# Side-chain preferences at the interface of a minibinder with an archaeal OsmC family peroxiredoxin

The starting design was an 80-residue minibinder that laid its second and third helices, and the loop after them, against an OsmC family peroxiredoxin from Archaea. All structures and binding effects described here were inferred by computation, and none was observed experimentally.

Target sequence: MDSLVEWNGGKSLTCTDKQGMTMDLAWGGEGVSPVTATLHSCGACSLIDVVVGLKNREVASASVSLDLERSDTNPKVFTKIHMVYRVSGDDLPEKLVNRLVQQSHKKYCTISNMIKHTAEITWEAIVE

Starting binder sequence: GKHELRRLAQIVHRRVRGMSEDERVDAADALDKIVDELRANGEASDEALDVADRFINAVAQEDDPAELQMLHDALMRLLN

The two are predicted to dock like this:
């Protein structure tokens, strides 16, 4: 069993992995929705690739913001995601950062590689 | 082809210590194009292309020289 999702009686869910680690989801404005959690995971999966690829550099901060579009009709699937990466630190090569983002989406980020079959993913990277 | 990949990887490995950070990324991108073509055409084993990806990333990311040497040697064996 890789994941267990349990209803808590209200508008909340507890998700537990096989190691016993948990996260909470909700609906109706009561917390992080499953849709929002999916969007977060896309950003997180890709940002990890960037941070790992910069392991030999002095990185002060790294973030990615995501803007989502969904279809107008149910099931309102993701149709577009625009991702803006911001990385700051000492002597960060802009070309390396751009390569890391591109390689994440092309090869390494499991989640964006799944999503790109149904949504257009675009990105830009800003080295501050 | 495989001969082009082998040749360019040898040149890059020989020169990498004198490359700037931007030159390393440019070299990695050039190698990526060859790997992409080989993968699309099925002209090399999955193992060779995986090792090639790891060598290319080590060039761009300035990984440990011993790791780079090991990946280069493995790639040369798999492409020969």
């Amino acid at each position: 069993m890789d994941s267990l999702v349990e209803w808590n009686g209200g508008k909340s869910l507890t998700c537990t992995d096989k190691q016993g680690m948990t996260m909470d989801l909700a609906w109706g404005g009561e917390g992080v929705s499953p849709v929002t959690a999916t969007l977060h995971s896309c950003g997180a999966c890709s940002l990890i690739d960037v941070v790992v690829g910069l392991k030999n550099r002095e990185v002060a901060s790294a973030s990615v913001s995501l803007d989502l579009e969904r279809s107008d009709t149910n099931p309102k699937v993701f149709t577009k995601i625009h991702m803006v990466y911001r990385v700051s630190g000492d002597d960060l090569p802009e070309k390396l950062v751009n390569r890391l983002v591109q390689q994440s989406h092309k090869k390494y980020c499991t989640i964006s590689n799944m999503i790109k079959h149904t949504a257009e993913i675009t990105w830009e990277a800003i080295v501050e | 082809g495989k001969h082009e990949l082998r040749r360019l990887a040898q040149i890059v490995h020989r020169r990498v210590r004198g490359m700037s950070e931007d030159e390393r990324v440019d070299a990695a991108d050039a190698l990526d194009k060859i790997v992409d073509e080989l993968r699309a055409n099925g002209e090399a084993s999955d193992e060779a292309l995986d090792v090639a990806d790891r060598f290319i990333n080590a060039v761009a990311q300035e990984d440990d020289p011993a790791e780079l040497q090991m990946l280069h040697d493995a790639l040369m064996r798999l492409l020969n």

The target site was rich in lysine and arginine. Along binder helix 2, Glu21 formed a salt bridge with target Arg57, Asp26 with target Lys95, Asp29 and Asp32 with target Arg99, and Asp36 with target Lys106. Helix 3 also met target Arg99, and its end approached the target loop running from Lys55 to Arg57. Each round compared one binder mutation with the baseline, the best design up to that point.

## The helical face of the binder

In round 1, p.Val25Gln was predicted to be deleterious and was dropped. On helix 2, the valine had rested against target Lys95, Leu96 and Arg99. Glutamine no longer reached Arg99, which also lost its salt bridge to binder Asp29. A polar amide probably suited this patch poorly, since leucine and the stems of lysine and arginine offer a largely hydrocarbon surface.

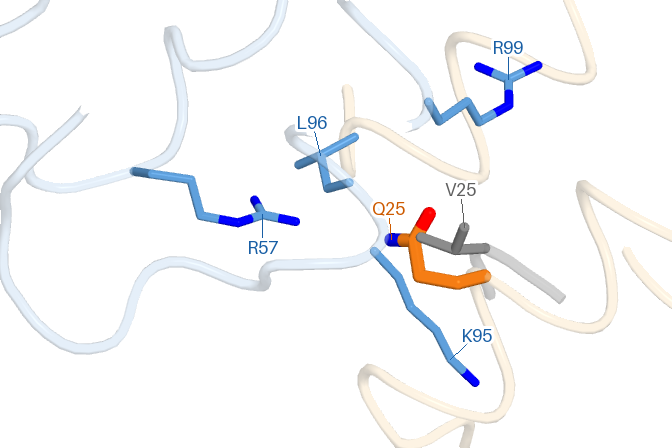
The p.Val25Gln site, with the old side chain in gray, the new one in orange, and target Arg57, Lys95, Leu96 and Arg99 in blue. Dashes in these pictures mark polar contacts in a single prediction; the text counts only contacts that most of the models share.

Round 2 introduced p.Gln61Ile at the end of helix 3; it was predicted to be neutral, and the baseline stood. Isoleucine stayed against target Gly53 but lost contact with target Leu100, while a backbone hydrogen bond switched from target Asn56 to Arg57. A new salt bridge between binder Asp32 and target Lys107 may have offset the lost packing.

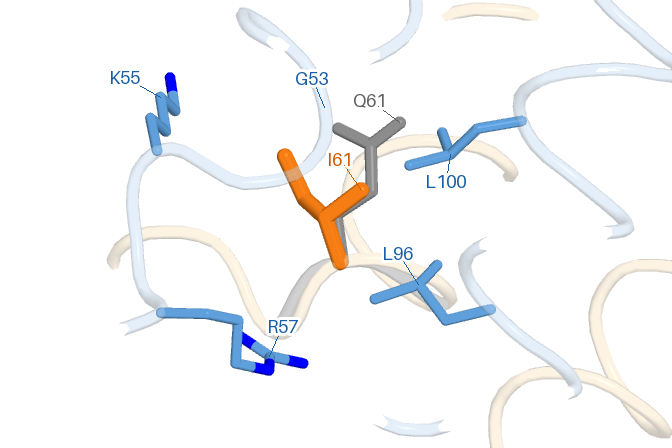
The p.Gln61Ile site with target Gly53, Arg57 and Leu100.

The helix 2 mutation p.Asp36Asn, in round 3, left predicted affinity about the same and was not retained. A salt bridge to target Lys106 gave way to a glancing contact with target Lys107, suggesting that this particular charge pair contributed little.

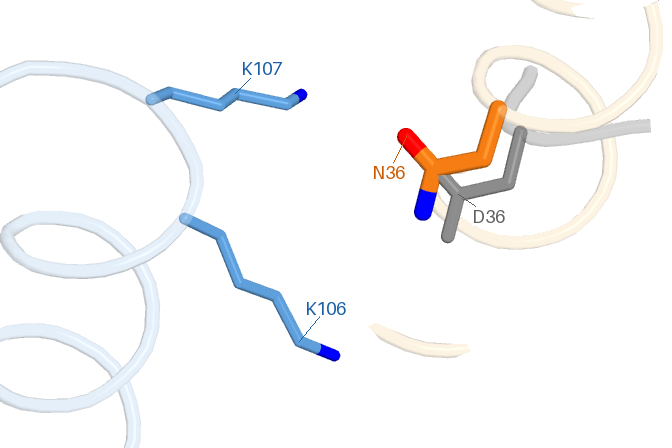
The p.Asp36Asn site beside target Lys106 and Lys107.

With p.Asp32Trp in round 4, predicted affinity fell sharply, and aspartate was kept. The original side chain had paired with target Arg99, whereas the variant could not be placed reliably on the target. Lost charge and the bulk of the indole were both plausible causes, but no dependable contacts were available to distinguish them.

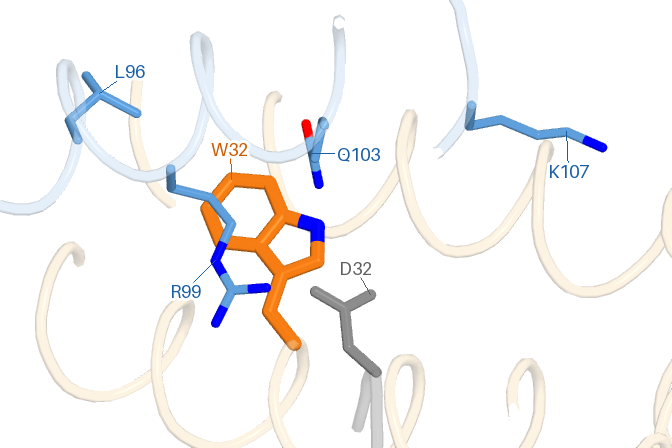
The p.Asp32Trp site with target Leu96, Arg99, Gln103 and Lys107.

## Around target Arg57

In round 5, p.Glu62Gly was predicted to be beneficial and entered the baseline. This binder loop position gave up its salt bridge to target Arg57 but kept its backbone hydrogen bond to target Asn56, and binder Gln61 gained a backbone hydrogen bond to Arg57. Removing the long acidic side chain may have let the loop settle more comfortably, outweighing the lost charge pair.

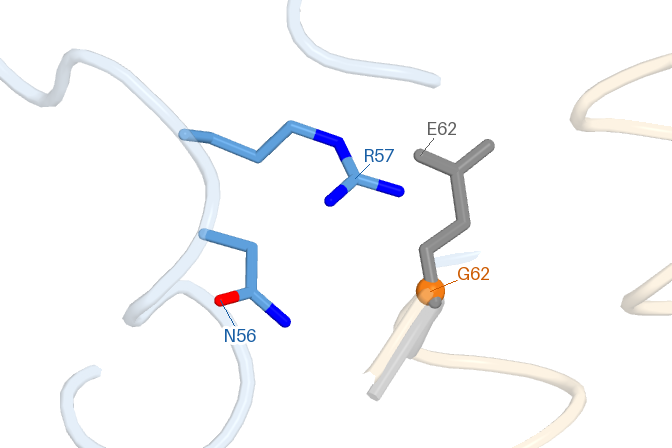
The p.Glu62Gly site beside target Asn56 and Arg57.

Round 6 brought p.Glu21Asp, which was predicted to stabilize the complex and was carried forward with Gly62. Near the start of helix 2, aspartate preserved the salt bridge to target Arg57 and the contact with target Pro93, although it lay near the like charge of target Asp91. Binder Ala28 regained a contact with target Arg99 that had lapsed in round 5. The shorter acid may have held the same pairing at a lower cost in side-chain freedom.

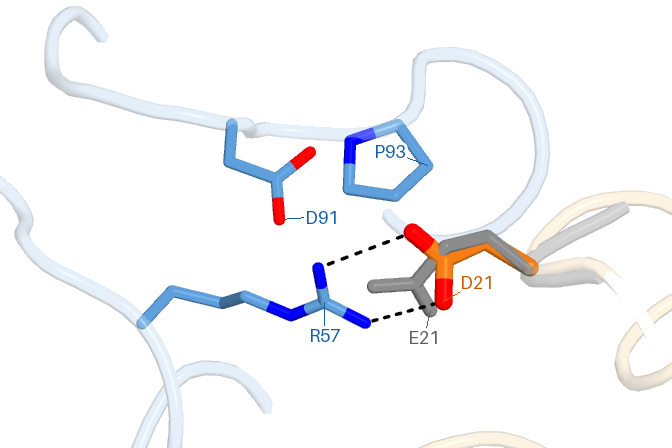
The p.Glu21Asp site with target Arg57, Asp91 and Pro93.

## The edges and centre of the site

In round 7, p.Asp36Trp was predicted to destabilize the complex and was set aside. Tryptophan lay against target Lys106 in place of the salt bridge, and binder Ala28 parted from target Arg99. Because uncharged asparagine had been tolerated here, bulk was a likelier cause than loss of charge.

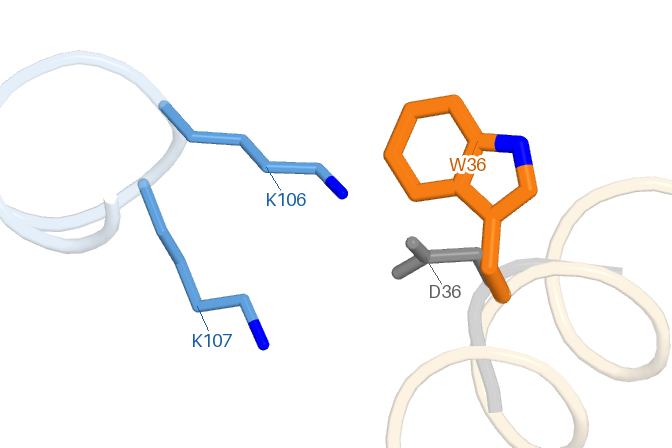
The p.Asp36Trp site beside target Lys106 and Lys107.

The mutation in round 8, p.Gln61Phe, was predicted to be strongly deleterious, so glutamine remained. The ring kept the contacts with target Gly53 and Leu100 and also reached Leu96. Elsewhere, however, binder Ala28 and Asn57 lost their hold on target Arg99, and binder Gly62 lost its hydrogen bond to target Asn56. Accommodating the ring apparently disturbed the wider interface, a cost that extra local packing did not repay.

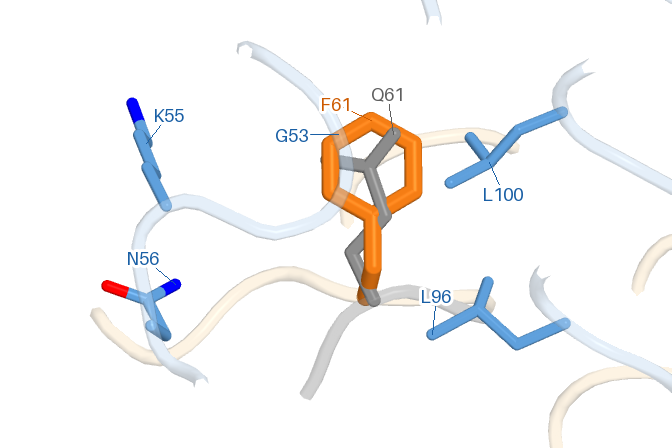
The p.Gln61Phe site with target Gly53, Asn56, Leu96 and Leu100.

Round 9 tested p.Ala28Leu, for which predicted affinity fell steeply; the baseline was unchanged. Alanine, in the middle of helix 2, had sat directly against target Arg99. The leucine variant yielded no trustworthy bound arrangement, so a lack of room for the larger side chain could only be inferred.

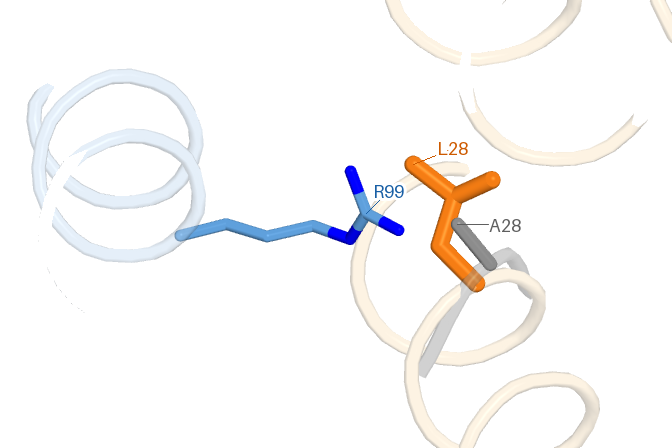
The p.Ala28Leu site facing target Arg99.

In round 10, p.Asp21Gln was predicted to destabilize the complex severely and was discarded. Glutamine still touched target Pro93 and removed the like-charge pairing with target Asp91, but it made only a hydrogen bond to target Arg57 where there had been a salt bridge. As the similarly sized glutamate had also formed that bridge, negative charge appeared to be the important property.

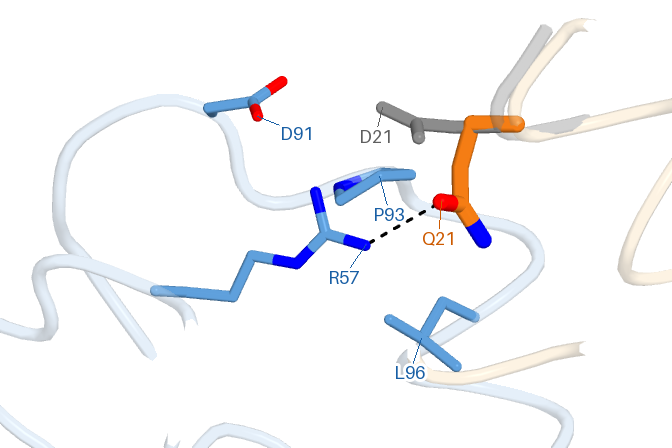
The p.Asp21Gln site with target Arg57, Asp91 and Pro93.

## The target surface from Lys95 to Tyr108

With p.Ile56Gln in round 11, predicted affinity rose, and the mutation joined Asp21 and Gly62 in the baseline. On helix 3, isoleucine had only grazed target Arg99, whereas glutamine hydrogen-bonded to it. Binder Asp32 meanwhile exchanged its salt bridge with Arg99 for bridges to target Lys106 and Lys107, and binder Asp53 gained packing against Lys107. The amide may have given the arginine a polar partner and so freed Asp32 for the lysines.

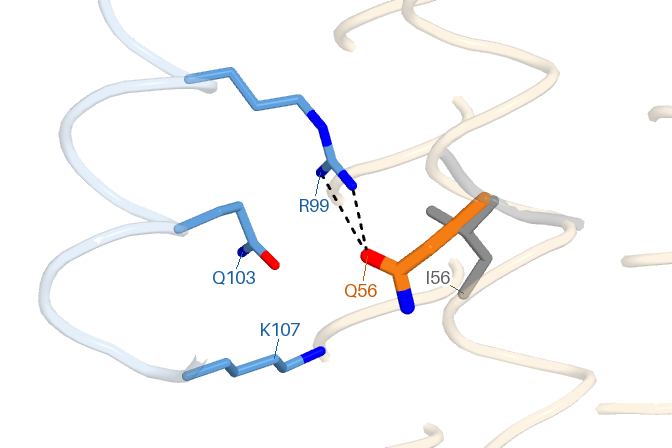
The p.Ile56Gln site with target Arg99, Gln103 and Lys107.

Round 12 examined p.Ala28Tyr, which was predicted to be highly deleterious and was not kept. Tyrosine maintained contact with target Arg99 and added packing and a hydrogen bond with target Gln103. However, binder Gln56 and Asn57 both lost their hydrogen bonds to Arg99. Together with the leucine result, this suggested that a large residue here crowded the polar network around the arginine.

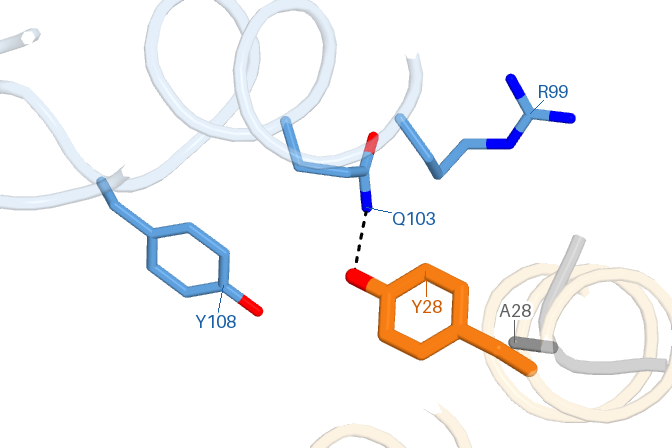
The p.Ala28Tyr site with target Arg99, Gln103 and Tyr108.

In round 13, p.Val25Ile produced a large fall in predicted affinity, and valine stayed. Both side chains lay against target Lys95, Leu96 and Arg99, so the contacts did not explain the result. Since glutamine had also been unfavorable, the position may have had little room for anything larger than valine, whether polar or hydrophobic.

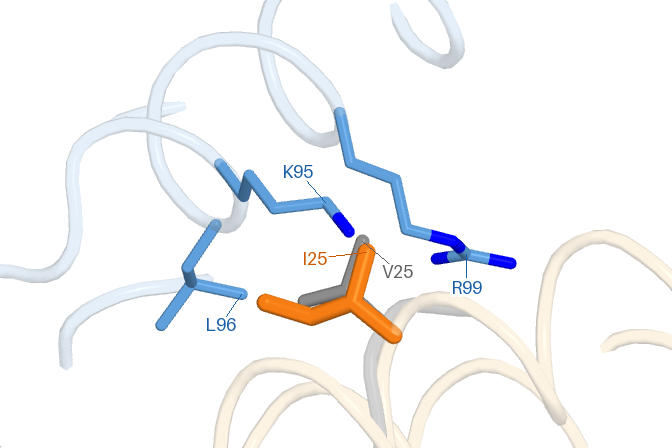
The p.Val25Ile site against target Lys95, Leu96 and Arg99.

The round 14 mutation, p.Asp32Ala, was predicted to destabilize the complex greatly and was rejected. In this baseline, the aspartate hydrogen-bonded to target Gln103 and bridged target Lys106 and Lys107. Alanine made no persistent contact, and binder Ala28 also separated from target Arg99. With both a small and a large replacement faring badly, the carboxylate itself seemed to matter.

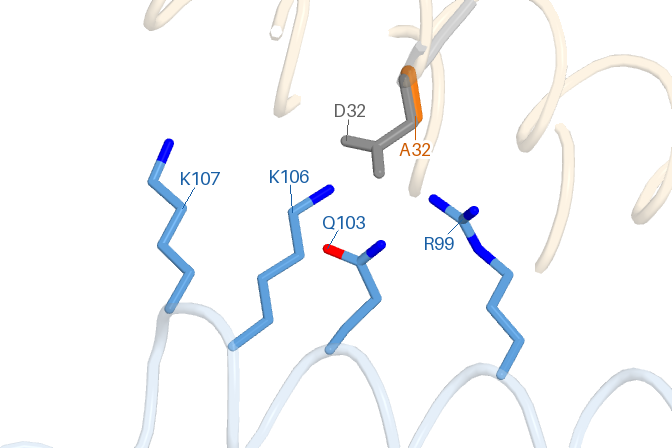
The p.Asp32Ala site with target Arg99, Gln103, Lys106 and Lys107.

## The binder loop and the end of helix 2

In round 15, p.Asp63Pro was predicted to be deleterious and was not adopted. The loop aspartate had made a salt bridge to target Lys55 and a hydrogen bond to target Asn56. Proline kept neither, and the backbone hydrogen bond between binder Gln61 and Asn56 also disappeared. Both the missing carboxylate and the restricted backbone of proline could have contributed.

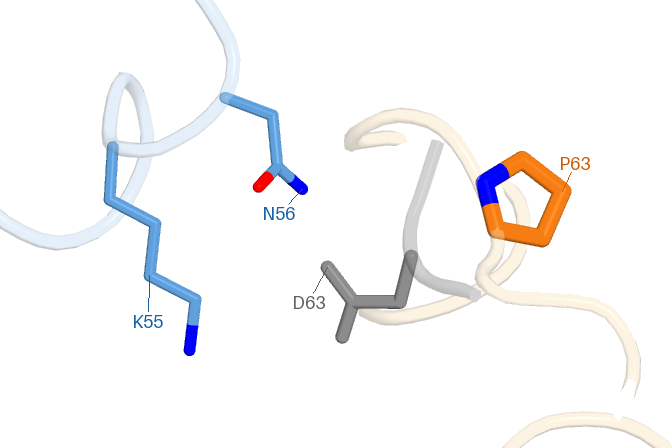
The p.Asp63Pro site beside target Lys55 and Asn56.

Round 16 introduced p.Arg39Lys, which was predicted to be neutral, leaving arginine in the baseline. Arginine had placed a positive charge near target Lys107, while lysine had no lasting contact with the target. Any repulsion at this end of helix 2 was therefore probably minor.

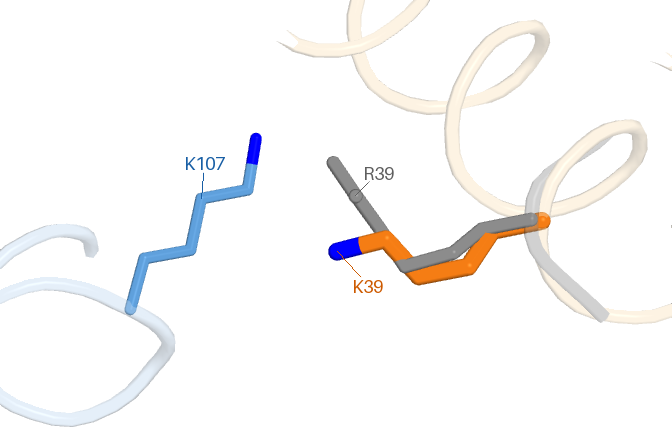
The p.Arg39Lys site near target Lys107.

With p.Gly62Ala in round 17, predicted affinity was essentially unchanged, and glycine was retained. The backbone hydrogen bond to target Asn56 persisted. Tolerance of a methyl group suggested that the gain in round 5 owed more to removing glutamate than to any flexibility peculiar to glycine.

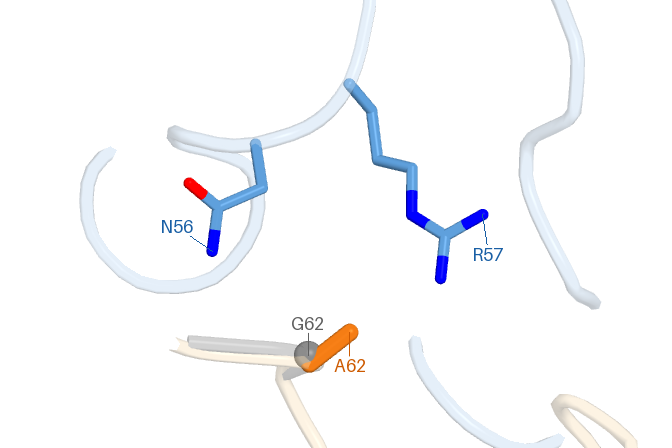
The p.Gly62Ala site beside target Asn56 and Arg57.

## The interface as a whole

The best design in the series carried p.Glu21Asp + p.Ile56Gln + p.Glu62Gly. Its predicted affinity was far above that of the starting design, and its interface was modelled with confidence.

Final binder sequence: GKHELRRLAQIVHRRVRGMSDDERVDAADALDKIVDELRANGEASDEALDVADRFQNAVAQGDDPAELQMLHDALMRLLN

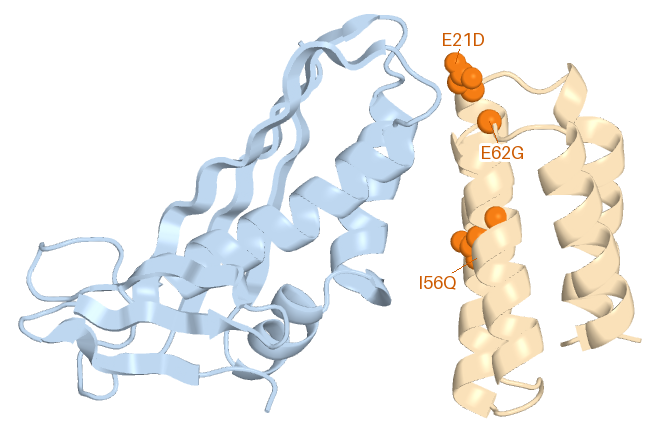
The whole final complex, with the target in pale blue, the binder in pale orange, and the side chains that differ from the start as orange spheres.

Against this basic surface, the predictions favored acids at particular binder positions. The clearest were Asp21, facing target Arg57, and Asp32, facing target Gln103, Lys106 and Lys107. Asp63 was also preferred opposite target Lys55, although it was compared only with proline. Not every salt bridge mattered equally: binder position 36 tolerated a neutral amide, and position 62 did better with a small residue than with glutamate. The salt bridges of binder Asp26, Asp29 and Asp53 were present in the final model but were not tested by mutation.

Around target Arg99, the predictions favored compact nonpolar side chains, binder Val25 and Ala28, alongside the hydrogen-bonding amide of binder Gln56. They disfavored enlarging positions 25 or 28, removing the charge at 21 or 32, and placing aromatic rings at 28, 32, 36 or 61, even where a ring made new contacts. The preferred binder thus paired a close-fitting centre of small side chains with well-placed acids and amides around it.